# Substitutions in a minibinder against a Planococcus AraC-type domain

The target is an AraC-type arabinose-binding/dimerisation domain-containing protein from Planococcus.

Target sequence: MEKKETPYVLDGKAKKSAAVLQTANAKVINIQLRKGEAIPEHNADAEVVIVVRKGRVQFTSDGKTVEATAENILHLAPMENHRLLAAEDSDLLVFQINV

Starting binder sequence: NDGLSRAQVKAILDRMWFPLLKLFKAVRDPRDLARVQAMLDEVEAKLERLQNGQSVSKAEREEQARKVAALVADVEENMRRN

Predicted starting complex, target first:
């Protein structure tokens, strides 16, 4: 059993960060973005599940845009291109699952 | 000046942080993953200094950019050999 620390660091003056957990079949990345920051279009060779722990993030894939918050989860298929924009200071967990 | 610091933050994000994050998501070799994580930590520490009103000199930024470019090239080569 292994506990990984993923503290919220965007408390005004905090920098955005990434943290990782990797197992045989999954990679977990913590991404924290300030309002207005974006991640340009990309994909992954894995099933991707995204949990927004805090904030509001706009995801765009294939011309369609959805907004994710703590009330949602988002799934992206393998090789599905997407980009994102933080509408608020946001904290994401990104699960890349190889099944 | 704050405008300069914001421009420097954006440049570090675009040139260093985003390319490293993209590589971080793609790499599967645990040794290379650890190397990419360590480089992300270095870049993020510099971003924190700038956002806290501290300086990161031009020499420090250019050295960081060289290290990032070298690591990206090496890890991408390792992934091709796989």
């Amino acid at each position: 059993m292994e506990k990984k620390e993923t503290p919220y660091v965007l408390d005004g003056k905090a920098k955005k960060s990434a943290a990782v957990l990797q197992t045989a079949n999954a990679k977990v990345i913590n991404i924290q973005l300030r309002k207005g920051e974006a991640i340009p279009e990309h994909n992954a060779d894995a099933e991707v599940v995204i949990v927004v722990r805090k904030g509001r993030v706009q995801f765009t894939s294939d011309g369609k845009t959805v907004e994710a918050t703590a009330e949602n989860i988002l799934h992206l298929a393998p090789m599905e291109n997407h980009r994102l924009l933080a509408a608020e200071d946001s904290d994401l967990l990104v699960f890349q699952i190889n099944v | 000046n704050d405008g300069l610091s914001r421009a420097q933050v954006k440049a570090i994000l675009d040139r260093m942080w985003f390319p490293l994050l993209k590589l971080f998501k793609a790499v599967r070799d645990p040794r290379d993953l650890a190397r990419v994580q360590a480089m992300l930590d270095e870049v993020e520490a510099k971003l924190e200094r700038l956002q806290n009103g501290q300086s990161v000199s031009k020499a420090e930024r250019e050295e960081q950019a060289r290290k990032v470019a070298a690591l990206v090239a090496d890890v991408e080569e390792n992934m091709r050999r796989n």

All structures and binding outcomes here are computed predictions, with no measurements behind them.

## Helix 2 beside target Ala18 and Gln22

Round 1 introduces Leu33Lys, and the predicted interaction loses much of its strength against the starting design. Leu33, in binder helix 2, rests against target Gln22, whereas the variant cannot be placed with confidence. A charged, flexible side chain may be a poor replacement for this nonpolar contact.

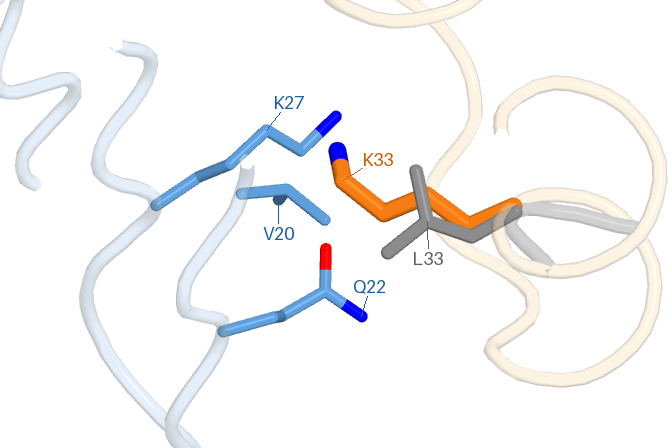
Leu33Lys overlaid on the earlier pose near target Val20, Gln22 and Lys27, with the old side chain gray, the new one orange and target residues blue. Each close-up shows one of several predicted models, with close polar atoms joined by dashes; the description keeps to bonds found in a majority of the models.

In round 2, the Gln37Met variant seems in the model to bind far less strongly than the starting design, which remains the working design. Binder Gln37 hydrogen-bonds to the backbone of target Ala18. Methionine has a similar length but no amide, which probably explains why no reliable pose emerges.

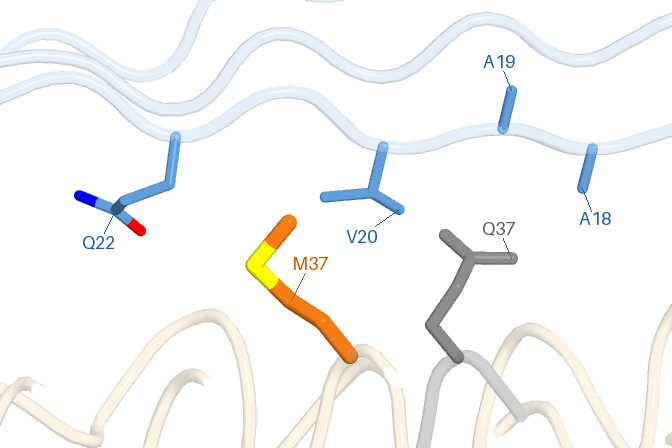
Gln37Met with target Ala18, Ala19, Val20 and Gln22.

## The target-facing sides of both helices

Round 3 combines Leu21Tyr, Val27Asp, Glu44His and Leu47Trp, and predicted affinity is reduced. In the working design, Leu21 touches target Ile31, loop residue Val27 makes a backbone hydrogen bond to target Lys27, and Glu44 lies along target Lys16 and Ser17 while bonding to the Ala18 backbone. Binder Leu47 has no consistent partner. The variant's pose is uncertain, and no single substitution can be blamed.

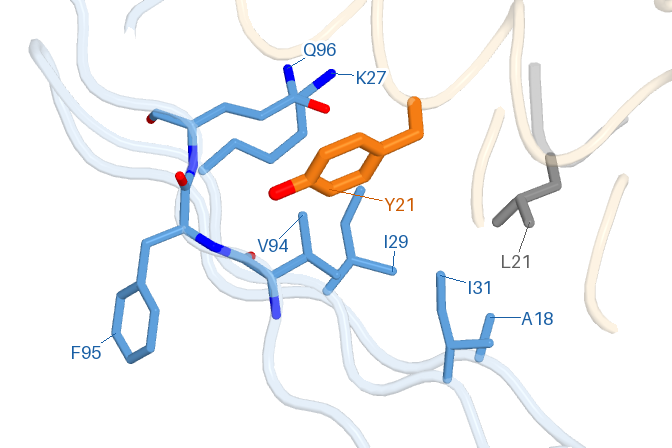
Leu21Tyr overlaid on the earlier pose near target Ile29, Ile31 and Gln96.

When Gln51Phe is introduced in round 4, predicted binding is greatly weakened. Gln51, in binder helix 2, lies against target Lys15, and phenylalanine leaves no dependable pose. An aromatic ring plausibly fits badly among the charged side chains here.

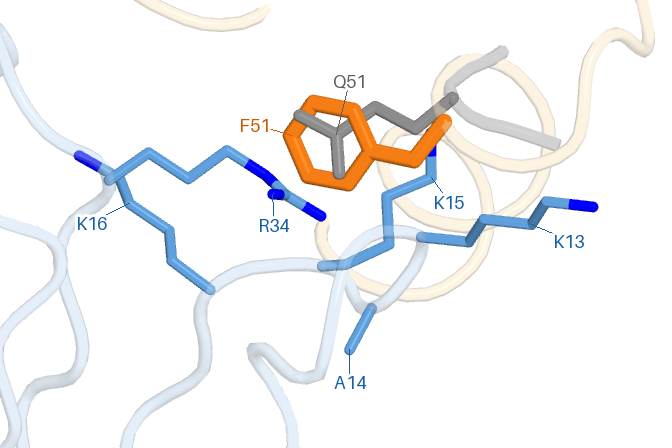
Gln51Phe overlaid on the earlier pose near target Lys13, Lys15 and Arg34.

Round 5 pairs Phe18Asp with Glu44Thr, giving a variant predicted to associate far less readily than the working design. A carboxylate replaces the helix 1 ring that covers target Pro40, and threonine may be too short to reach the target's Ala18 backbone. Either could account for the poorly defined pose.

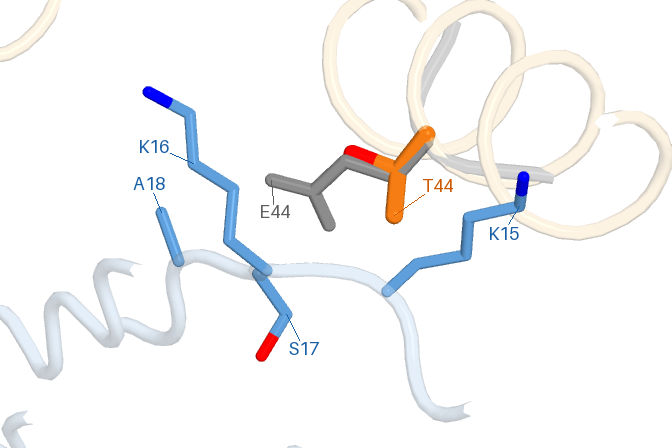
Glu44Thr overlaid on the earlier pose beside target Lys15 to Ala18.

In round 6, the computed affinity conferred by Glu44Arg trails that of the working design by a wide margin, and the binder has no settled placement. Arginine cannot accept a backbone hydrogen bond as glutamate can, and it brings positive charge toward target Lys15 and Lys16. Both effects probably favor the acid.

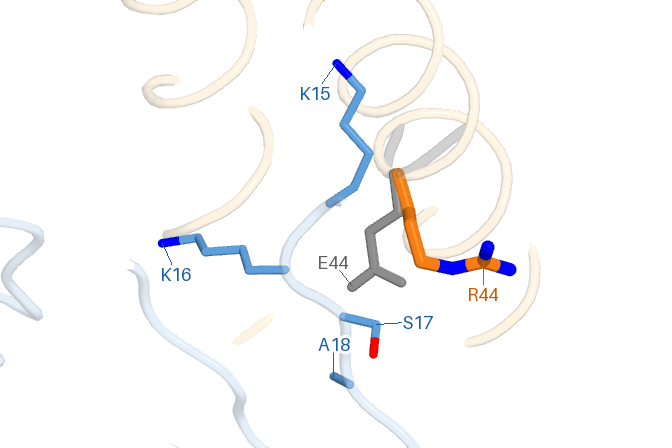
Glu44Arg overlaid on the earlier pose beside target Lys15 to Ala18.

The round 7 variant carries Leu13Asp, Leu21His, Arg28His and Glu44Trp, and its modelled interaction is much weaker. Binder Leu13 and Leu21 had offered nonpolar surface to target Lys16 and Ile31, while Arg28 only grazed the target. These leucines are lost together with the Glu44 carboxylate, and without a credible pose the effects cannot be separated. The starting sequence remains the working design.

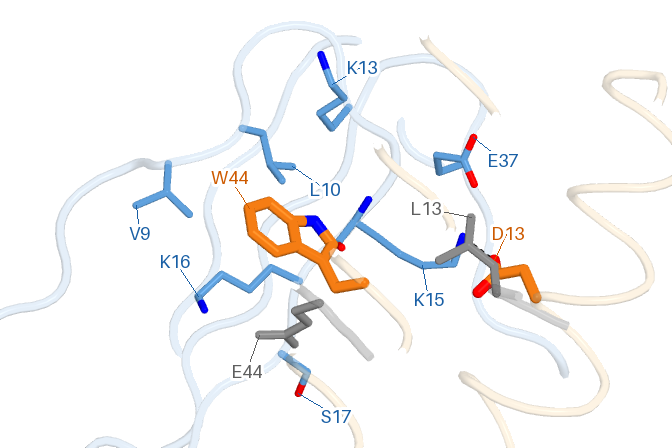
Glu44Trp and Leu13Asp with target Lys13, Lys15, Lys16, Ser17 and Glu37.

## The charged patch around target Lys15 and Arg34

In round 8, the Gln51Asp variant appears in the model to bind far more strongly, and it becomes the working design. Where glutamine leaned on target Lys15, aspartate forms a salt bridge with target Arg34 and a hydrogen bond to the Ala14 backbone. In helix 1, binder Asp14 now pairs with target Lys15 and binder Lys10 with target Glu37, although Lys10 also approaches the like-charged Lys15. The gain may therefore reflect a better seating of the whole binder.

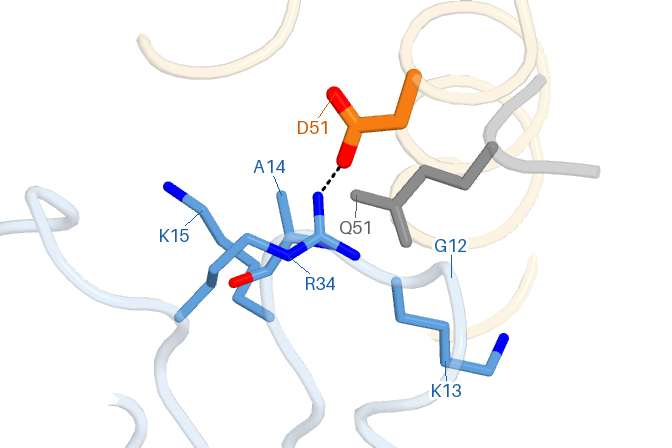
Gln51Asp with target Lys13, Ala14, Lys15 and Arg34.

After Asp14Gln in round 9, predicted affinity is sharply reduced. Binder Asp14 bridges to target Lys15 at the cost of lying near target Glu37. Glutamine replaces that repulsion with a hydrogen bond to Glu37 but gives up the salt bridge, and binder Asp51 loses its bond to target Ala14. The salt bridge seems to outweigh the nearby repulsion.

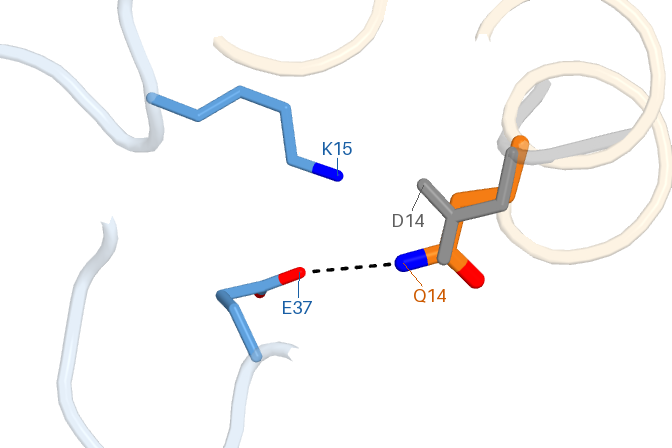
Asp14Gln with target Lys15 and Glu37.

## Helix 1 over target Ala19, Ile29 and Pro40

When Phe18Met, Phe24Tyr, Glu44Pro and Glu48Asp enter together in round 10, predicted binding is severely weakened and the pose becomes uncertain. Binder Phe18 had covered target Ile39, Pro40 and His42, Phe24 had covered target Ser17 to Ala19 and Ile29, and Glu48 had paired with target Lys13. Proline could distort helix 2 as well as remove the Glu44 hydrogen bonds to target Ser17, but its share is not isolated.

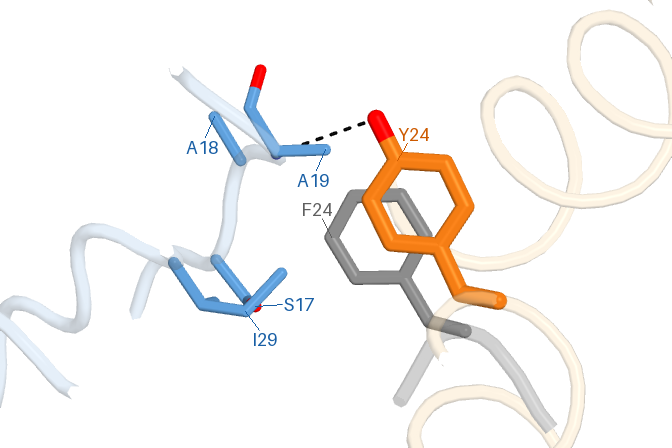
Phe24Tyr with target Ser17, Ala18, Ala19 and Ile29.

Round 11 tests Lys25Met, and this variant is predicted to associate about as readily as the working design, which is retained. Methionine preserves the backbone hydrogen bonds to target Lys27 and Gln96 and the packing against Ile29 and Gln96. Only the hydrogen bond to target His42 disappears, suggesting that the lysine's amino group adds little.

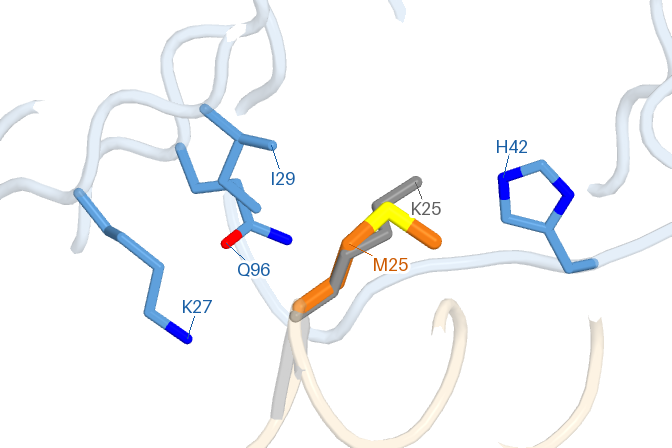
Lys25Met with target Lys27, Ile29, His42 and Gln96.

In round 12, the predicted affinity conferred by Phe18Leu, Phe24Trp, Ala26Tyr and Asp51Asn falls far below that of the working design. Leu18 reaches only target Pro40, and Trp24 leaves target Ser17 to Ala19 for Lys27 to Ile29. Asn51 bonds to the target's Gly12 backbone in place of the links to Ala14 and Arg34. A new contact between binder Tyr26 and target Asp45 evidently does not compensate.

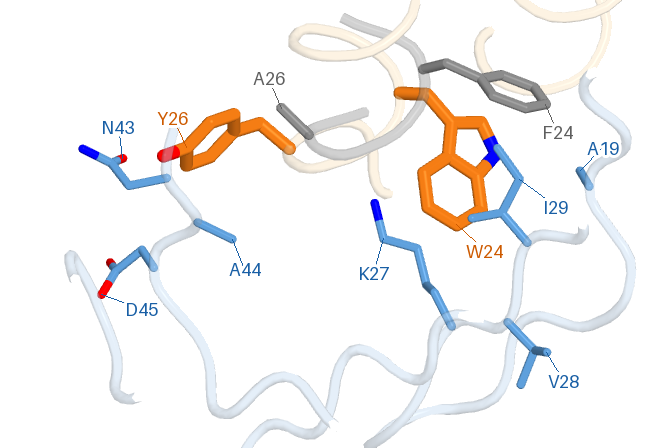
Phe24Trp and Ala26Tyr with target Lys27, Val28, Ile29 and Asp45.

With Phe24Leu and Lys25Met in round 13, the modelled interaction gains a great deal of strength, and both substitutions enter the working design. Leu24 sits on target Ala18 and Ala19, Met25 sits on target Ile29, and both keep their backbone bonds to target Lys27. Binder Gln37 gains packing against target Ala18, while binder Leu21 and Asp51 lose contact with target Ile31 and Ala14, respectively. Because Lys25Met alone was neutral, Leu24 is the likelier cause, by itself or with Met25. The smaller side chain may settle more easily onto the alanines.

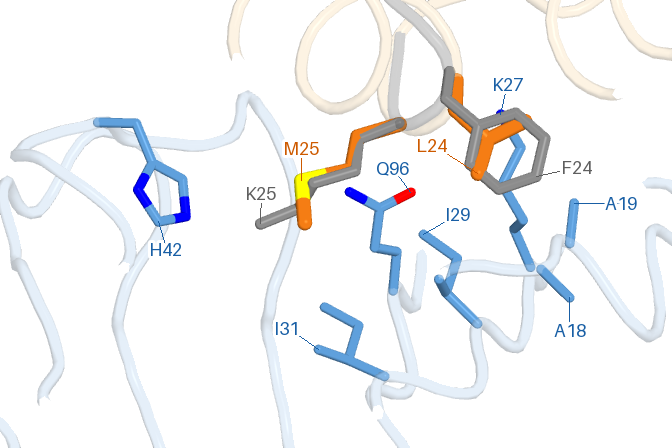
Phe24Leu and Lys25Met with target Ala18, Ala19, Lys27 and Ile29.

## The interface margins and the connecting loop

Round 14 combines Arg6Ala, Pro19Ala, Ala45Gly and Asp51Gln. The variant seems in the model to bind more strongly, and all four are carried forward. The restored Gln51 packs against target Ala14 and Arg34 without a salt bridge, so a charge here is not essential in this background. Binder Leu21 regains target Ile31, while the new residues at 6, 19 and 45 make no lasting target contact. Removing a proline may steady helix 1, but the contacts do not single out a cause.

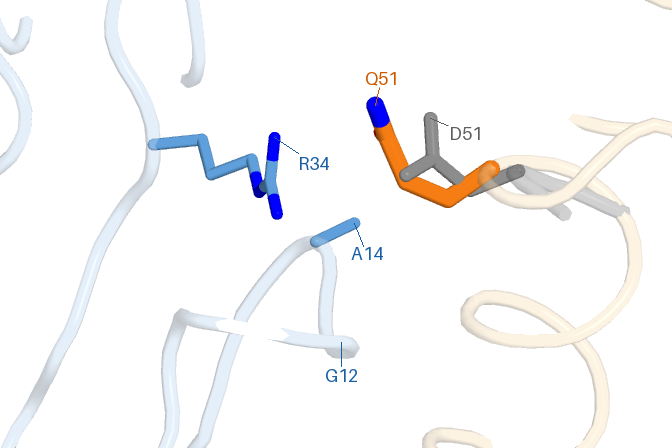
Asp51Gln with target Gly12, Ala14 and Arg34.

Predicted affinity after Val27Thr in round 15 is essentially unchanged, and valine stays. This loop residue binds target Lys27 through its backbone, which threonine does equally well. Binder Leu33 loses contact with target Gln22 at no apparent cost, hinting that Leu33Lys did more than remove that contact.

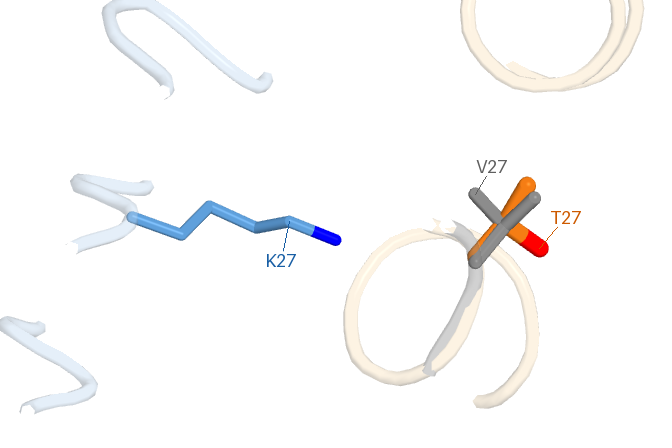
Val27Thr with target Lys27.

## The nonpolar face of helix 1

When Phe18Leu and Leu24Ile are introduced in round 16, predicted binding is weakened, and neither is kept. Leu18 retains target Pro40 but loses Ile39 and His42, while Ile24 trades target Ala18 for Ile29. Binder Leu40 picks up target Ser17, and binder Leu33 leaves target Gln22. This variant alone cannot apportion the loss.

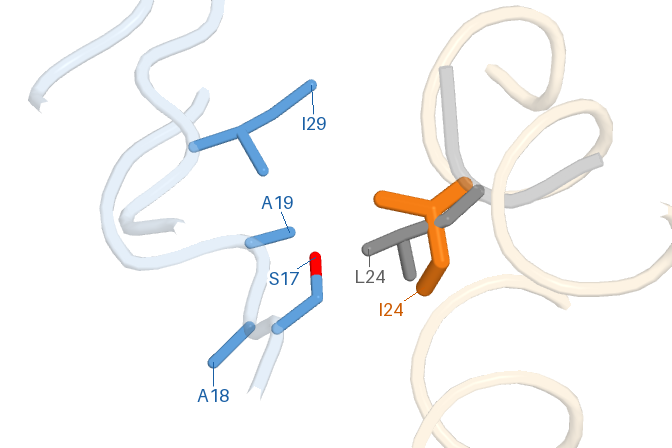
Leu24Ile with target Ser17, Ala18, Ala19 and Ile29.

The Leu21Phe variant of round 17 is expected to associate about as readily as the working design, so leucine stays. The ring keeps target Ile31 and Ile39 and adds Ser17 and His42, and binder Leu24 and Leu40 also reach target Ser17. The site apparently has room for the ring, but the extra contacts bring no clear benefit.

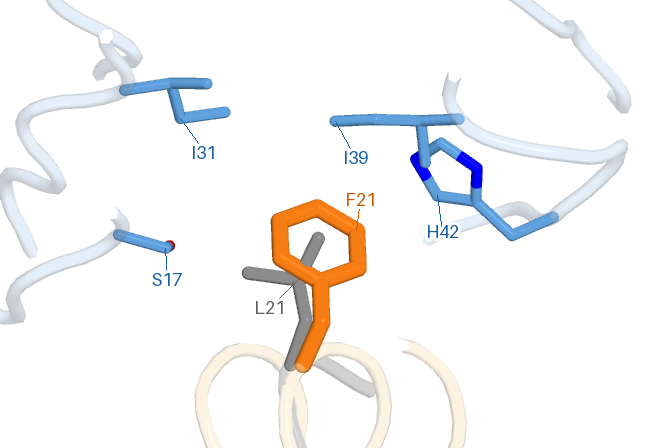
Leu21Phe with target Ser17, Ile31, Ile39 and His42.

In round 18, the predicted affinity conferred by Phe18Leu alone trails that of the working design. Leucine again touches only target Pro40, where phenylalanine also spans Ile39 and His42. A broad ring seems to suit this patch, and its removal could suffice to explain round 16.

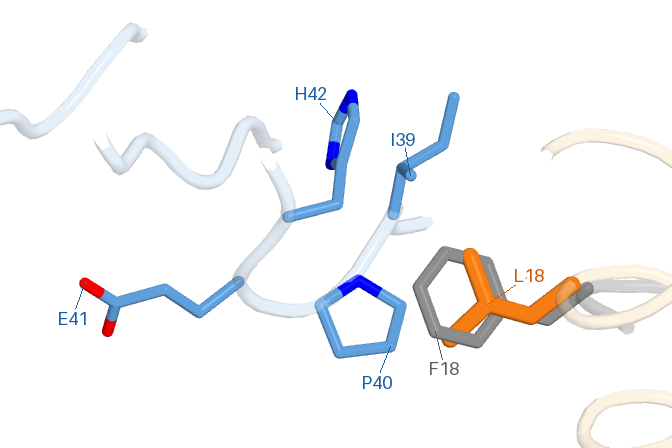
Phe18Leu with target Ile39, Pro40, Glu41 and His42.

## The whole interface

The best design comes from round 14 and is predicted to bind far more strongly than the starting design, with a confidently modelled interface. It carries Arg6Ala, Pro19Ala, Phe24Leu, Lys25Met and Ala45Gly, with position 51 back at glutamine.

Final binder sequence: NDGLSAAQVKAILDRMWFALLKLLMAVRDPRDLARVQAMLDEVEGKLERLQNGQSVSKAEREEQARKVAALVADVEENMRRN

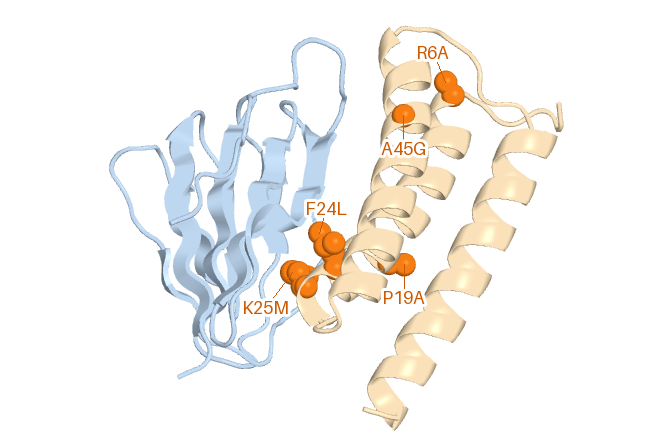
The final complex, with the target pale blue, the binder pale orange and side chains that differ from the start as orange spheres.

The predictions favor a helix 1 with an aromatic ring at 18 over target Ile39, Pro40 and His42, leucine or phenylalanine at 21 against target Ile31, and leucine at 24 on target Ala18 and Ala19. Binder positions 24, 25 and 27 hold target Lys27 through backbone hydrogen bonds, with lysine or methionine tolerated at 25 and valine or threonine at 27.

They also favor acids facing the target's lysine-rich stretch, namely Asp14 against Lys15 and Glu44 beside Lys16, along with Gln37 bonding to the target backbone and Leu33 near target Gln22. Position 51 suits aspartate or glutamine, depending on the background. The predictions argue against positive charge at 33 or 44, methionine at 37, phenylalanine at 51, neutralizing Asp14 and shrinking Phe18.